Designing a minibinder against a DUF3024 protein

The target is a DUF3024 domain-containing protein from Betaproteobacteria, and the sequence used may be just one domain of it.

Target sequence: MAVARLPSLLKPANPLVSERELTRRRIARALGERKRYRYVKPAVTTTEEGWLITSPCCSRNVDPDGGVIDIARLSRHEGEWSLLARDASRSGWLIHATATRLEALLKILCEDEERVFWP

Starting binder, a 92-residue helical miniprotein: NKLKELLKKLISALELYLAASKGEKKKYRKELKKIVKEMWKFYFESEGIPYTEDLVDDLVFDWFEEYIGDDGEDDSLTREYLKRVKKFYKEQ

The two are predicted to dock like this:
């Protein structure tokens, strides 16, 4: 009885936020907590195939009008997460890492030890 | 009992979070994350409901968005939530 009522205490008052929106919020929160690359102001958007992380481009060399660049994509297929990086030609996406838990990929993205994501 | 123990941990951690300076709230936020995650796992295991770590992470994140929000902005919702937790604890 008492344990069965625990969700009434732990669940939010508005339970109808979609799982895709919850994931978007998790990604955005993790990016906001990153210690590196703080000069970038990323945005996270939900797409048909997952989530897209973008940044306003501050360099006129990349976009003279200050456009938006792609940083990373996250997707989930059959219980596995994929973190995708932009290829060098910017023509497509390359799988950078996979994991069973999103948190592992968010750590990789935020730390970017290989310097493949952040401008 | 395990439920009462977890509720006492949650109450303590919420009180410390609310009393903490803005710069100190981050460490209590980590402690709250651990406790709420443990409470969800305890619920699922006690009820025989299978779960994944990602499900628990989603539920914990949603809890933070609803009841904690950003550190040091507005604690009023967190204080109201603490009252609910204390009431729930007394009823156990």
């Amino acid at each position: 009885m008492a344990v069965a009522r625990l969700p009434s205490l732990l669940k939010p008052a508005n339970p109808l936020v979609s799982e895709r929106e919850l994931t978007r919020r998790r990604i955005a929160r993790a990016l906001g907590e990153r210690k590196r690359y703080r000069y970038v102001k990323p945005a996270v958007t939900t797409t048909e195939e997952g989530w897209l992380i973008t940044s306003p481009c501050c360099s006129r060399n990349v976009d003279p009008d200050g456009g938006v660049i792609d940083i990373a994509r996250l997707s989930r297929h059959e219980g596995e997460w994929s973190l995708l990086a932009r290829d060098a030609s910017r023509s497509g996406w390359l799988i950078h890492a996979t994991a069973t838990r999103l948190e592992a990929l968010l750590k990789i993205l935020c730390e970017d030890e290989e310097r493949v994501f952040w401008p | 009992n395990k439920l009462k123990e977890l509720l006492k941990k949650l109450i303590s951690a919420l009180e410390l979070y609310l009393a903490a300076s803005k710069g100190e709230k981050k460490k209590y936020r980590k402690e709250l994350k651990k406790i709420v995650k443990e409470m969800w796992k305890f619920y699922f295991e006690s009820e025989g409901i299978p779960y994944t770590e990602d499900l628990v992470d989603d539920l914990v994140f949603d809890w933070f968005e609803e009841y904690i929000g950003d550190d040091g902005e507005d604690d009023s919702l967190t204080r109201e939530y603490l009252k609910r937790v204390k009431k729930f604890y007394k009823e156990q």

The site includes the target's largely nonpolar N-terminal stretch, from Ala2 to Asn14. It also takes in a helix bearing Leu22, Arg25, Arg26 and Arg29, the strand residues Arg76 and Trp81, and the segment from Thr100 to Glu103.

All structures and binding effects here are computed by a model, not measured. Each trial makes one swap in the incumbent, the best design so far. At the outset, the model cannot place the binder on the target with confidence.

1. Is E31Q a gain-of-affinity substitution? Prediction: No, affinity is about the same. Gln31, in the binder's second helix, removes a negative charge but makes no consistent contact with the target. The starting design remains the incumbent.

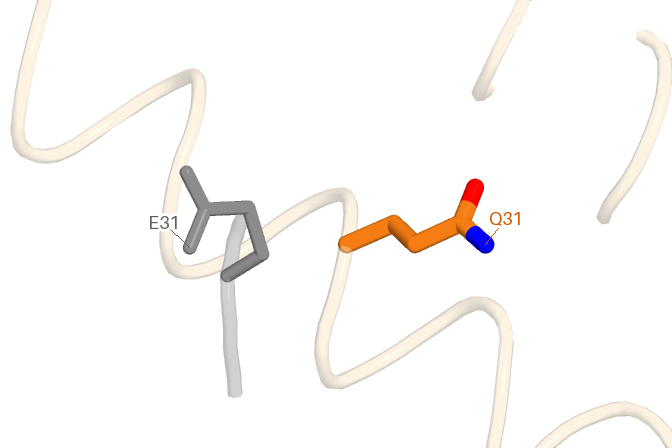
E31Q, with the old side chain gray and the new one orange; target residues, blue in the close-ups, are too distant to appear here. The close-ups each come from a single predicted structure, whose polar contacts are dashed; some don't hold up in repeat predictions, and the text doesn't count them.

2. Would D58T be considered an affinity-maturing change? Prediction: Yes, it matures affinity greatly. The binder now takes a defined pose, with Thr58 in its third helix hydrogen bonding to target Arg26. Threonine's hydroxyl and methyl groups may suit a spot where polar and nonpolar surfaces meet, though there is no reliable earlier pose for comparison. D58T is carried forward.

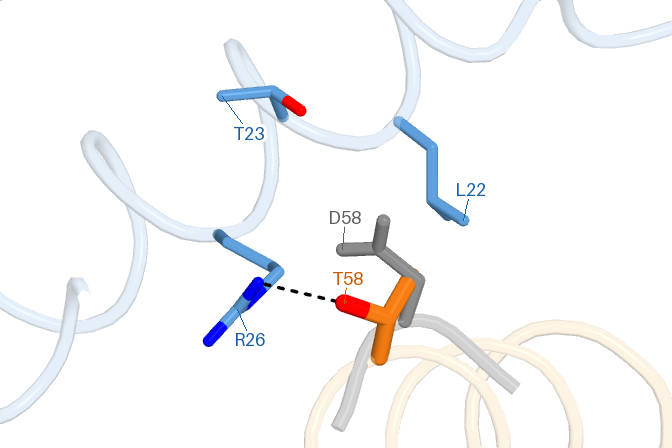
D58T with target Leu22, Thr23 and Arg26.

3. How would E66V change the binder's engagement with the target? Prediction: It leaves engagement essentially unchanged. Valine rests against target Pro12, as glutamate does from this third-helix position. Binder Tyr67 gains contact with Pro12 but loses its hydrogen bond to the target's Lys11 backbone, and binder Glu65 loses its salt bridge to target Arg25. Gains and losses may cancel, and the swap is not kept.

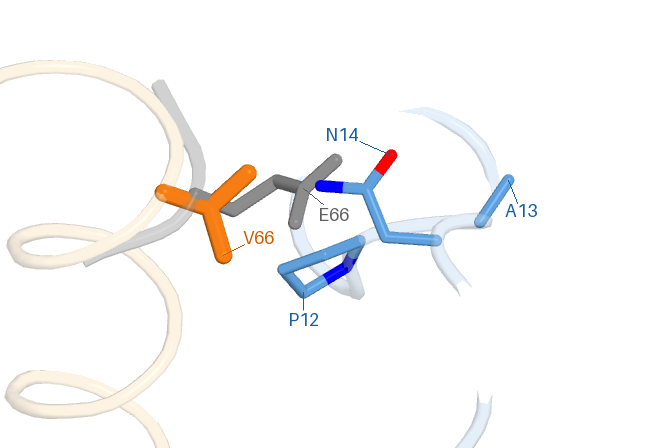
E66V with target Pro12, Ala13 and Asn14.

4. Is Y81L a gain-of-affinity substitution? Prediction: No, it reduces affinity sharply. Tyr81, in the binder's fourth helix, lies against target Leu9 and hydrogen bonds to its backbone. With leucine, no reliable pose emerges, perhaps because it lacks both the ring's reach and the hydroxyl. Tyr81 stays.

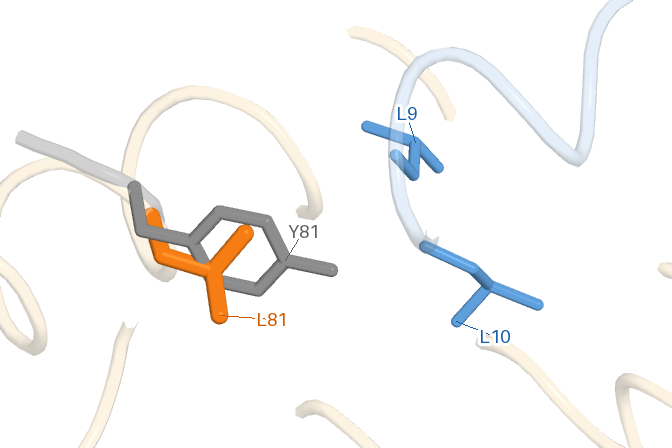
Y81L with target Leu9 and Leu10.

5. Would D54N count as affinity-maturing? Prediction: No, it erodes affinity severely. Asp54, in the binder's third helix, forms salt bridges with target Arg26 and Arg76, touches Arg101, and hydrogen bonds to Trp81 and the Leu102 backbone. Asparagine instead hydrogen bonds to target Glu19 and Arg26 and leans on Arg76 and Trp81. Binder Glu53, Phe61 and Glu65 also lose contacts. Since the two side chains are similar in shape, the missing charge is the likely cause. Asp54 stays.

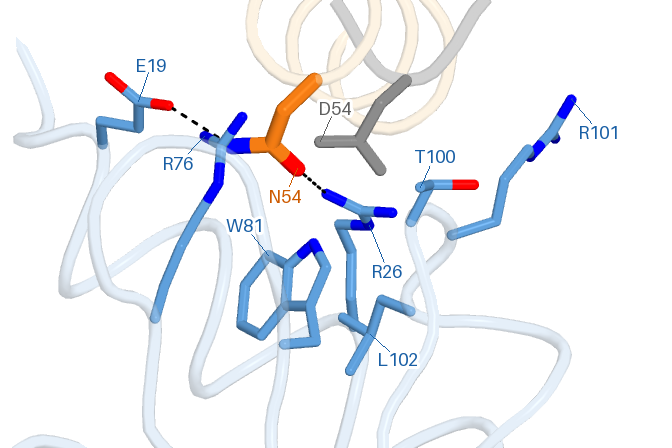
D54N with target Glu19, Arg26, Arg76, Trp81, Arg101 and Leu102.

6. How would F61Y change engagement? Prediction: It weakens engagement greatly. Phe61, in the binder's third helix, nestles among target Leu22, Arg25, Arg26 and Arg29, and the tyrosine variant cannot be placed reliably. Arginine offers a hydrocarbon stem as well as a charged tip, so this niche may welcome a plain ring yet have no room for a hydroxyl. The incumbent stands.

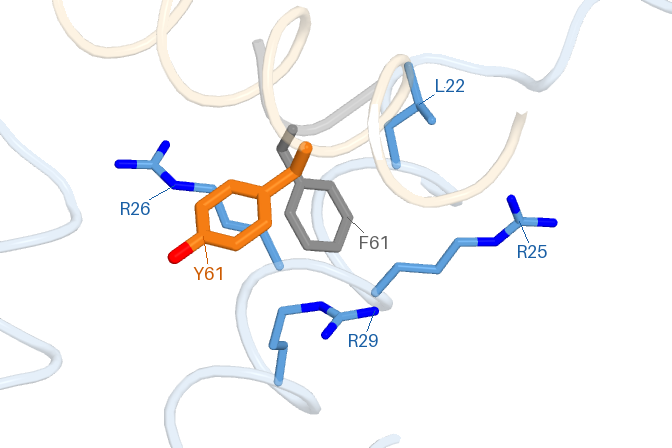
F61Y with target Leu22, Arg25, Arg26 and Arg29.

7. Does F61A bring a gain in affinity? Prediction: No, affinity falls steeply. Alanine removes the binder's ring from the same niche, and the pose again becomes uncertain. A methyl group is probably too small to fill the space. Phe61 is retained.

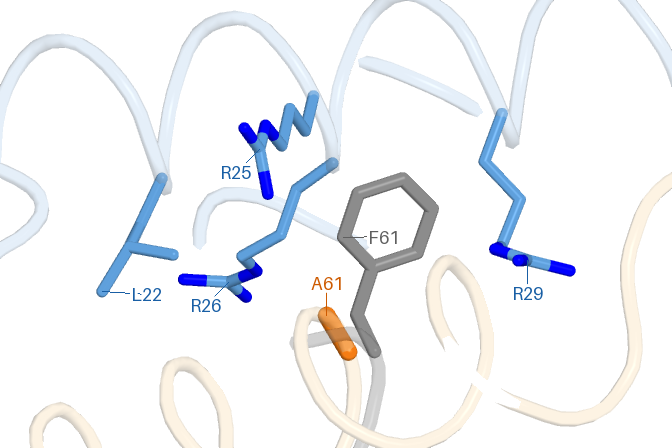
F61A with target Leu22, Arg25, Arg26 and Arg29.

8. Would M39F be an affinity-maturing change? Prediction: No, it erodes affinity. Met39, in the binder's second helix, touches target Leu10. Phenylalanine reaches target Leu6 too, but binder Tyr43 loses contact with target Ala4. The rigid ring may disturb neighbouring packing that flexible methionine accommodates. Met39 stays.

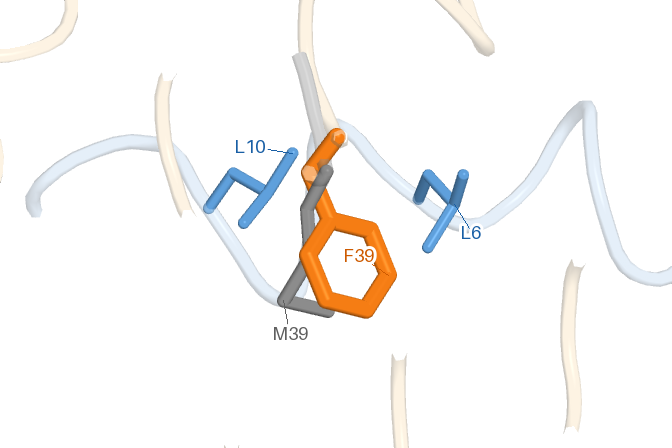
M39F with target Leu6 and Leu10.

9. How would M39R affect engagement? Prediction: It weakens engagement drastically. The model no longer settles on a bound arrangement. Replacing methionine's nonpolar contact with a charge beside target Leu10 is probably costly. The swap is dropped.

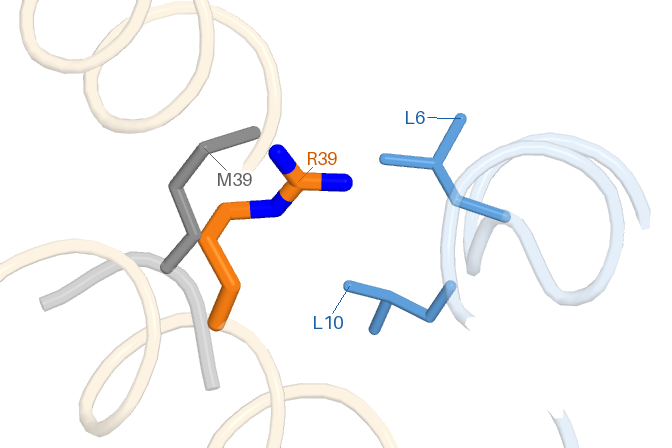
M39R with target Leu6 and Leu10.

10. Is D54L a gain-of-affinity substitution? Prediction: No, it reduces affinity greatly. Leucine keeps none of the aspartate's network and finds no stable partner. Binder Asp57 also loses its salt bridge to target Arg101, Thr58 its hydrogen bond to target Arg26, and Phe61 its contact with target Arg29. Like D54N, this suggests that the carboxylate anchors the region, and Asp54 remains.

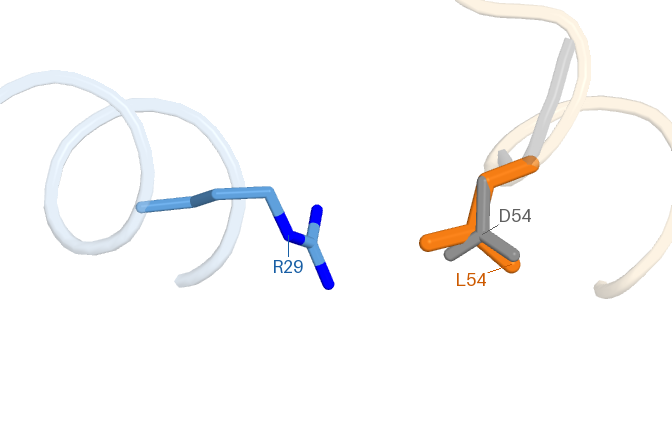
D54L with target Arg29, the old binder laid onto the new pose.

11. Would V85F mature affinity? Prediction: No, it lowers affinity. Both side chains touch target Leu9 from the binder's fourth helix. Binder Asp57 gains a salt bridge to target Arg26, but binder Arg84 loses its hydrogen bond to the target's Ser8 backbone, and binder Tyr43 parts from target Ala4. The added bulk may shift the target's N-terminal helix. Val85 stays.

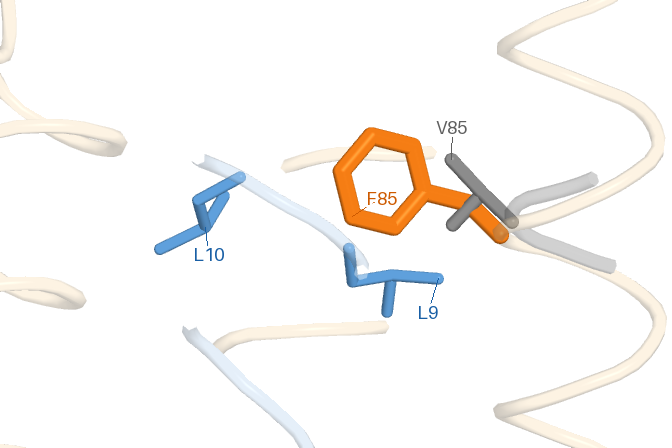
V85F with target Leu9 and Leu10.

12. How would D62S change engagement? Prediction: It strengthens engagement. Asp62, in the binder's third helix, presses against target Pro12 and Leu22, whereas serine only grazes them. Removing a charge from these nonpolar neighbours may be the benefit, though a salt bridge also appears between binder Lys33 and target Glu103. D62S joins D58T in the incumbent.

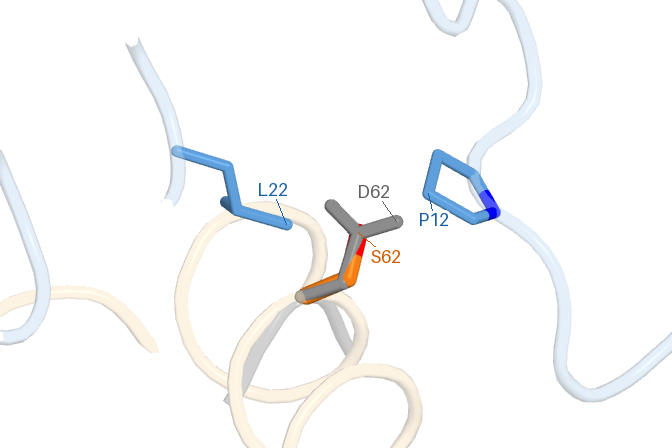
D62S with target Pro12 and Leu22.

13. Is W40L a gain-of-affinity swap? Prediction: No, affinity drops sharply. Trp40, in the binder's second helix, spans target Pro7, Leu10 and Lys11, while leucine reaches only Leu10. Binder Met39, Tyr43 and Asp54 lose contacts too, suggesting that the broad indole helps seat the wider interface. Trp40 is kept.

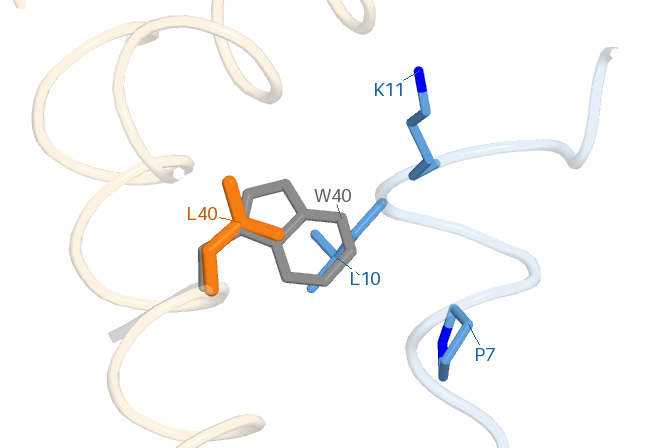
W40L with target Pro7, Leu10 and Lys11.

14. Would F61H be considered affinity-maturing? Prediction: No, it erodes affinity severely. Phenylalanine's fit against target Leu22 and the nearby arginines gives way to an uncertain pose. Histidine is aromatic but smaller and more polar, so together with tyrosine and alanine it suggests that both size and nonpolar character matter. The incumbent is unchanged.

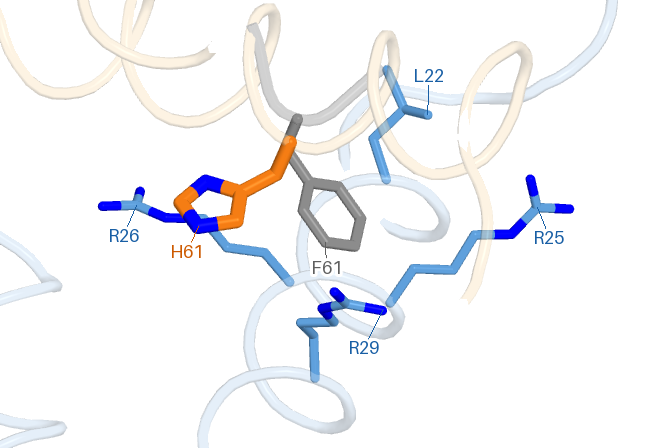
F61H with target Leu22, Arg25, Arg26 and Arg29.

15. How would F64D alter engagement? Prediction: It strengthens engagement. Phe64, in the binder's third helix, has no lasting target contact, whereas aspartate forms a salt bridge with target Arg29, which binder Asp70 gives up. Binder Thr58 and Ser62 settle against target Leu22 and Pro12 respectively, while the binder's Lys33 salt bridge disappears. Position 64 may be the better place for an acid to meet that arginine. F64D is carried forward.

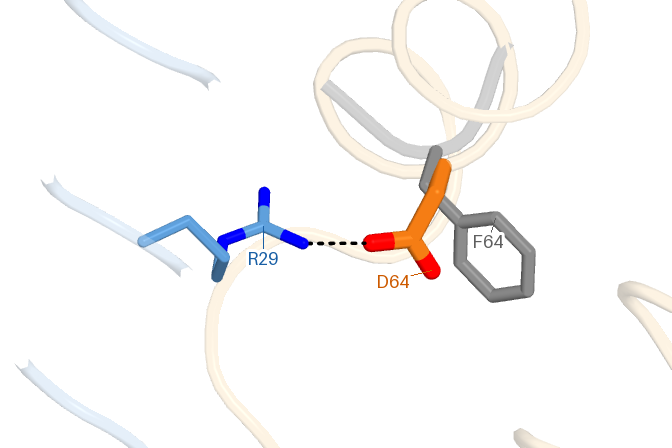
F64D with target Arg29.

16. Does Y43D bring a gain in affinity? Prediction: No, it reduces affinity greatly. Tyr43, in the binder's second helix, covers target Val3, Ala4, Leu6 and Pro7. Aspartate yields no dependable pose, probably because a short, charged side chain cannot cover this greasy patch. Tyr43 stays.

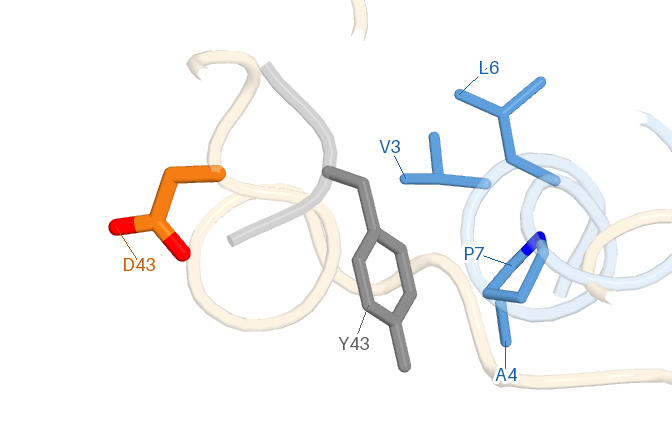
Y43D with target Val3, Ala4, Leu6 and Pro7, the variant laid onto the earlier design's pose.

17. Would E66Y be an affinity-maturing change? Prediction: Yes, it matures affinity. Tyrosine keeps glutamate's contact with target Pro12 and extends to Ala13, while binder Tyr67 gains packing against target Lys11 and Pro12. Since valine here makes little difference in an earlier incumbent, the ring's reach probably matters more than the loss of charge. E66Y is kept.

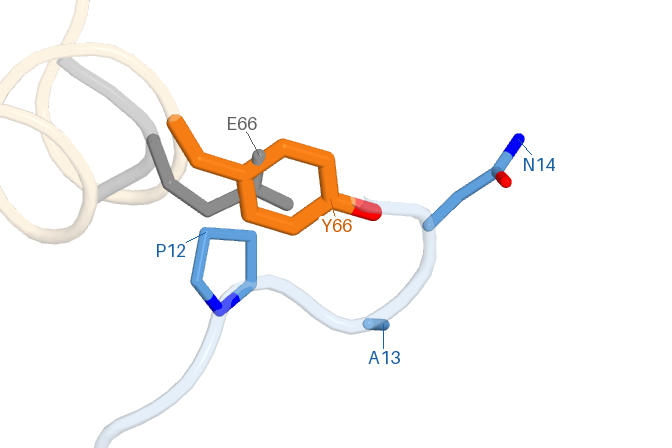
E66Y with target Pro12, Ala13 and Asn14.

The best design overall combines D58T, D62S, F64D and E66Y. It has a confidently modelled interface and is predicted to bind far better than the start.

Final sequence: NKLKELLKKLISALELYLAASKGEKKKYRKELKKIVKEMWKFYFESEGIPYTEDLVDTLVFSWDEYYIGDDGEDDSLTREYLKRVKKFYKEQ

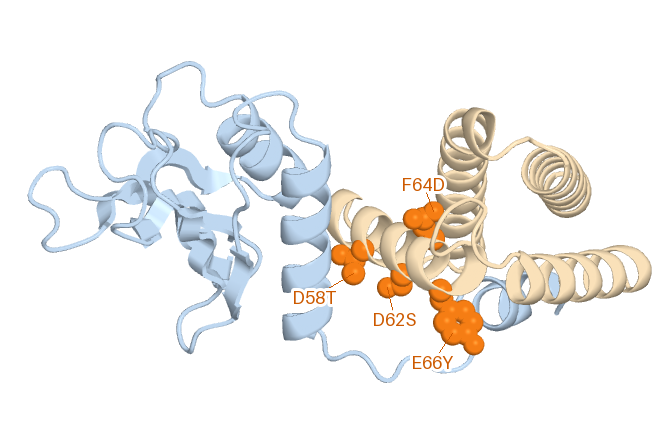
The final complex, with the target pale blue, the binder pale orange and the side chains that differ from the start as orange spheres.

Along the target's N-terminal stretch, the predictions favor broad aromatic side chains at binder Trp40, Tyr43 and Tyr81, with slimmer nonpolar ones at Met39 and Val85. Around target Pro12, they favor a small, neutral serine at binder position 62 and a tyrosine at 66. Facing the target's arginines, they favor aspartates at binder positions 54 and 64, a hydrogen-bonding threonine at 58, and phenylalanine at 61.

The predictions argue against neutralizing binder Asp54, shrinking the contacting aromatics, making the ring at 61 more polar, or crowding positions 39 and 85 with phenylalanine. They favor negative charge where it meets a target arginine, and disfavor charge of either sign where binder positions 39, 43 and 62 face the target's leucines and prolines.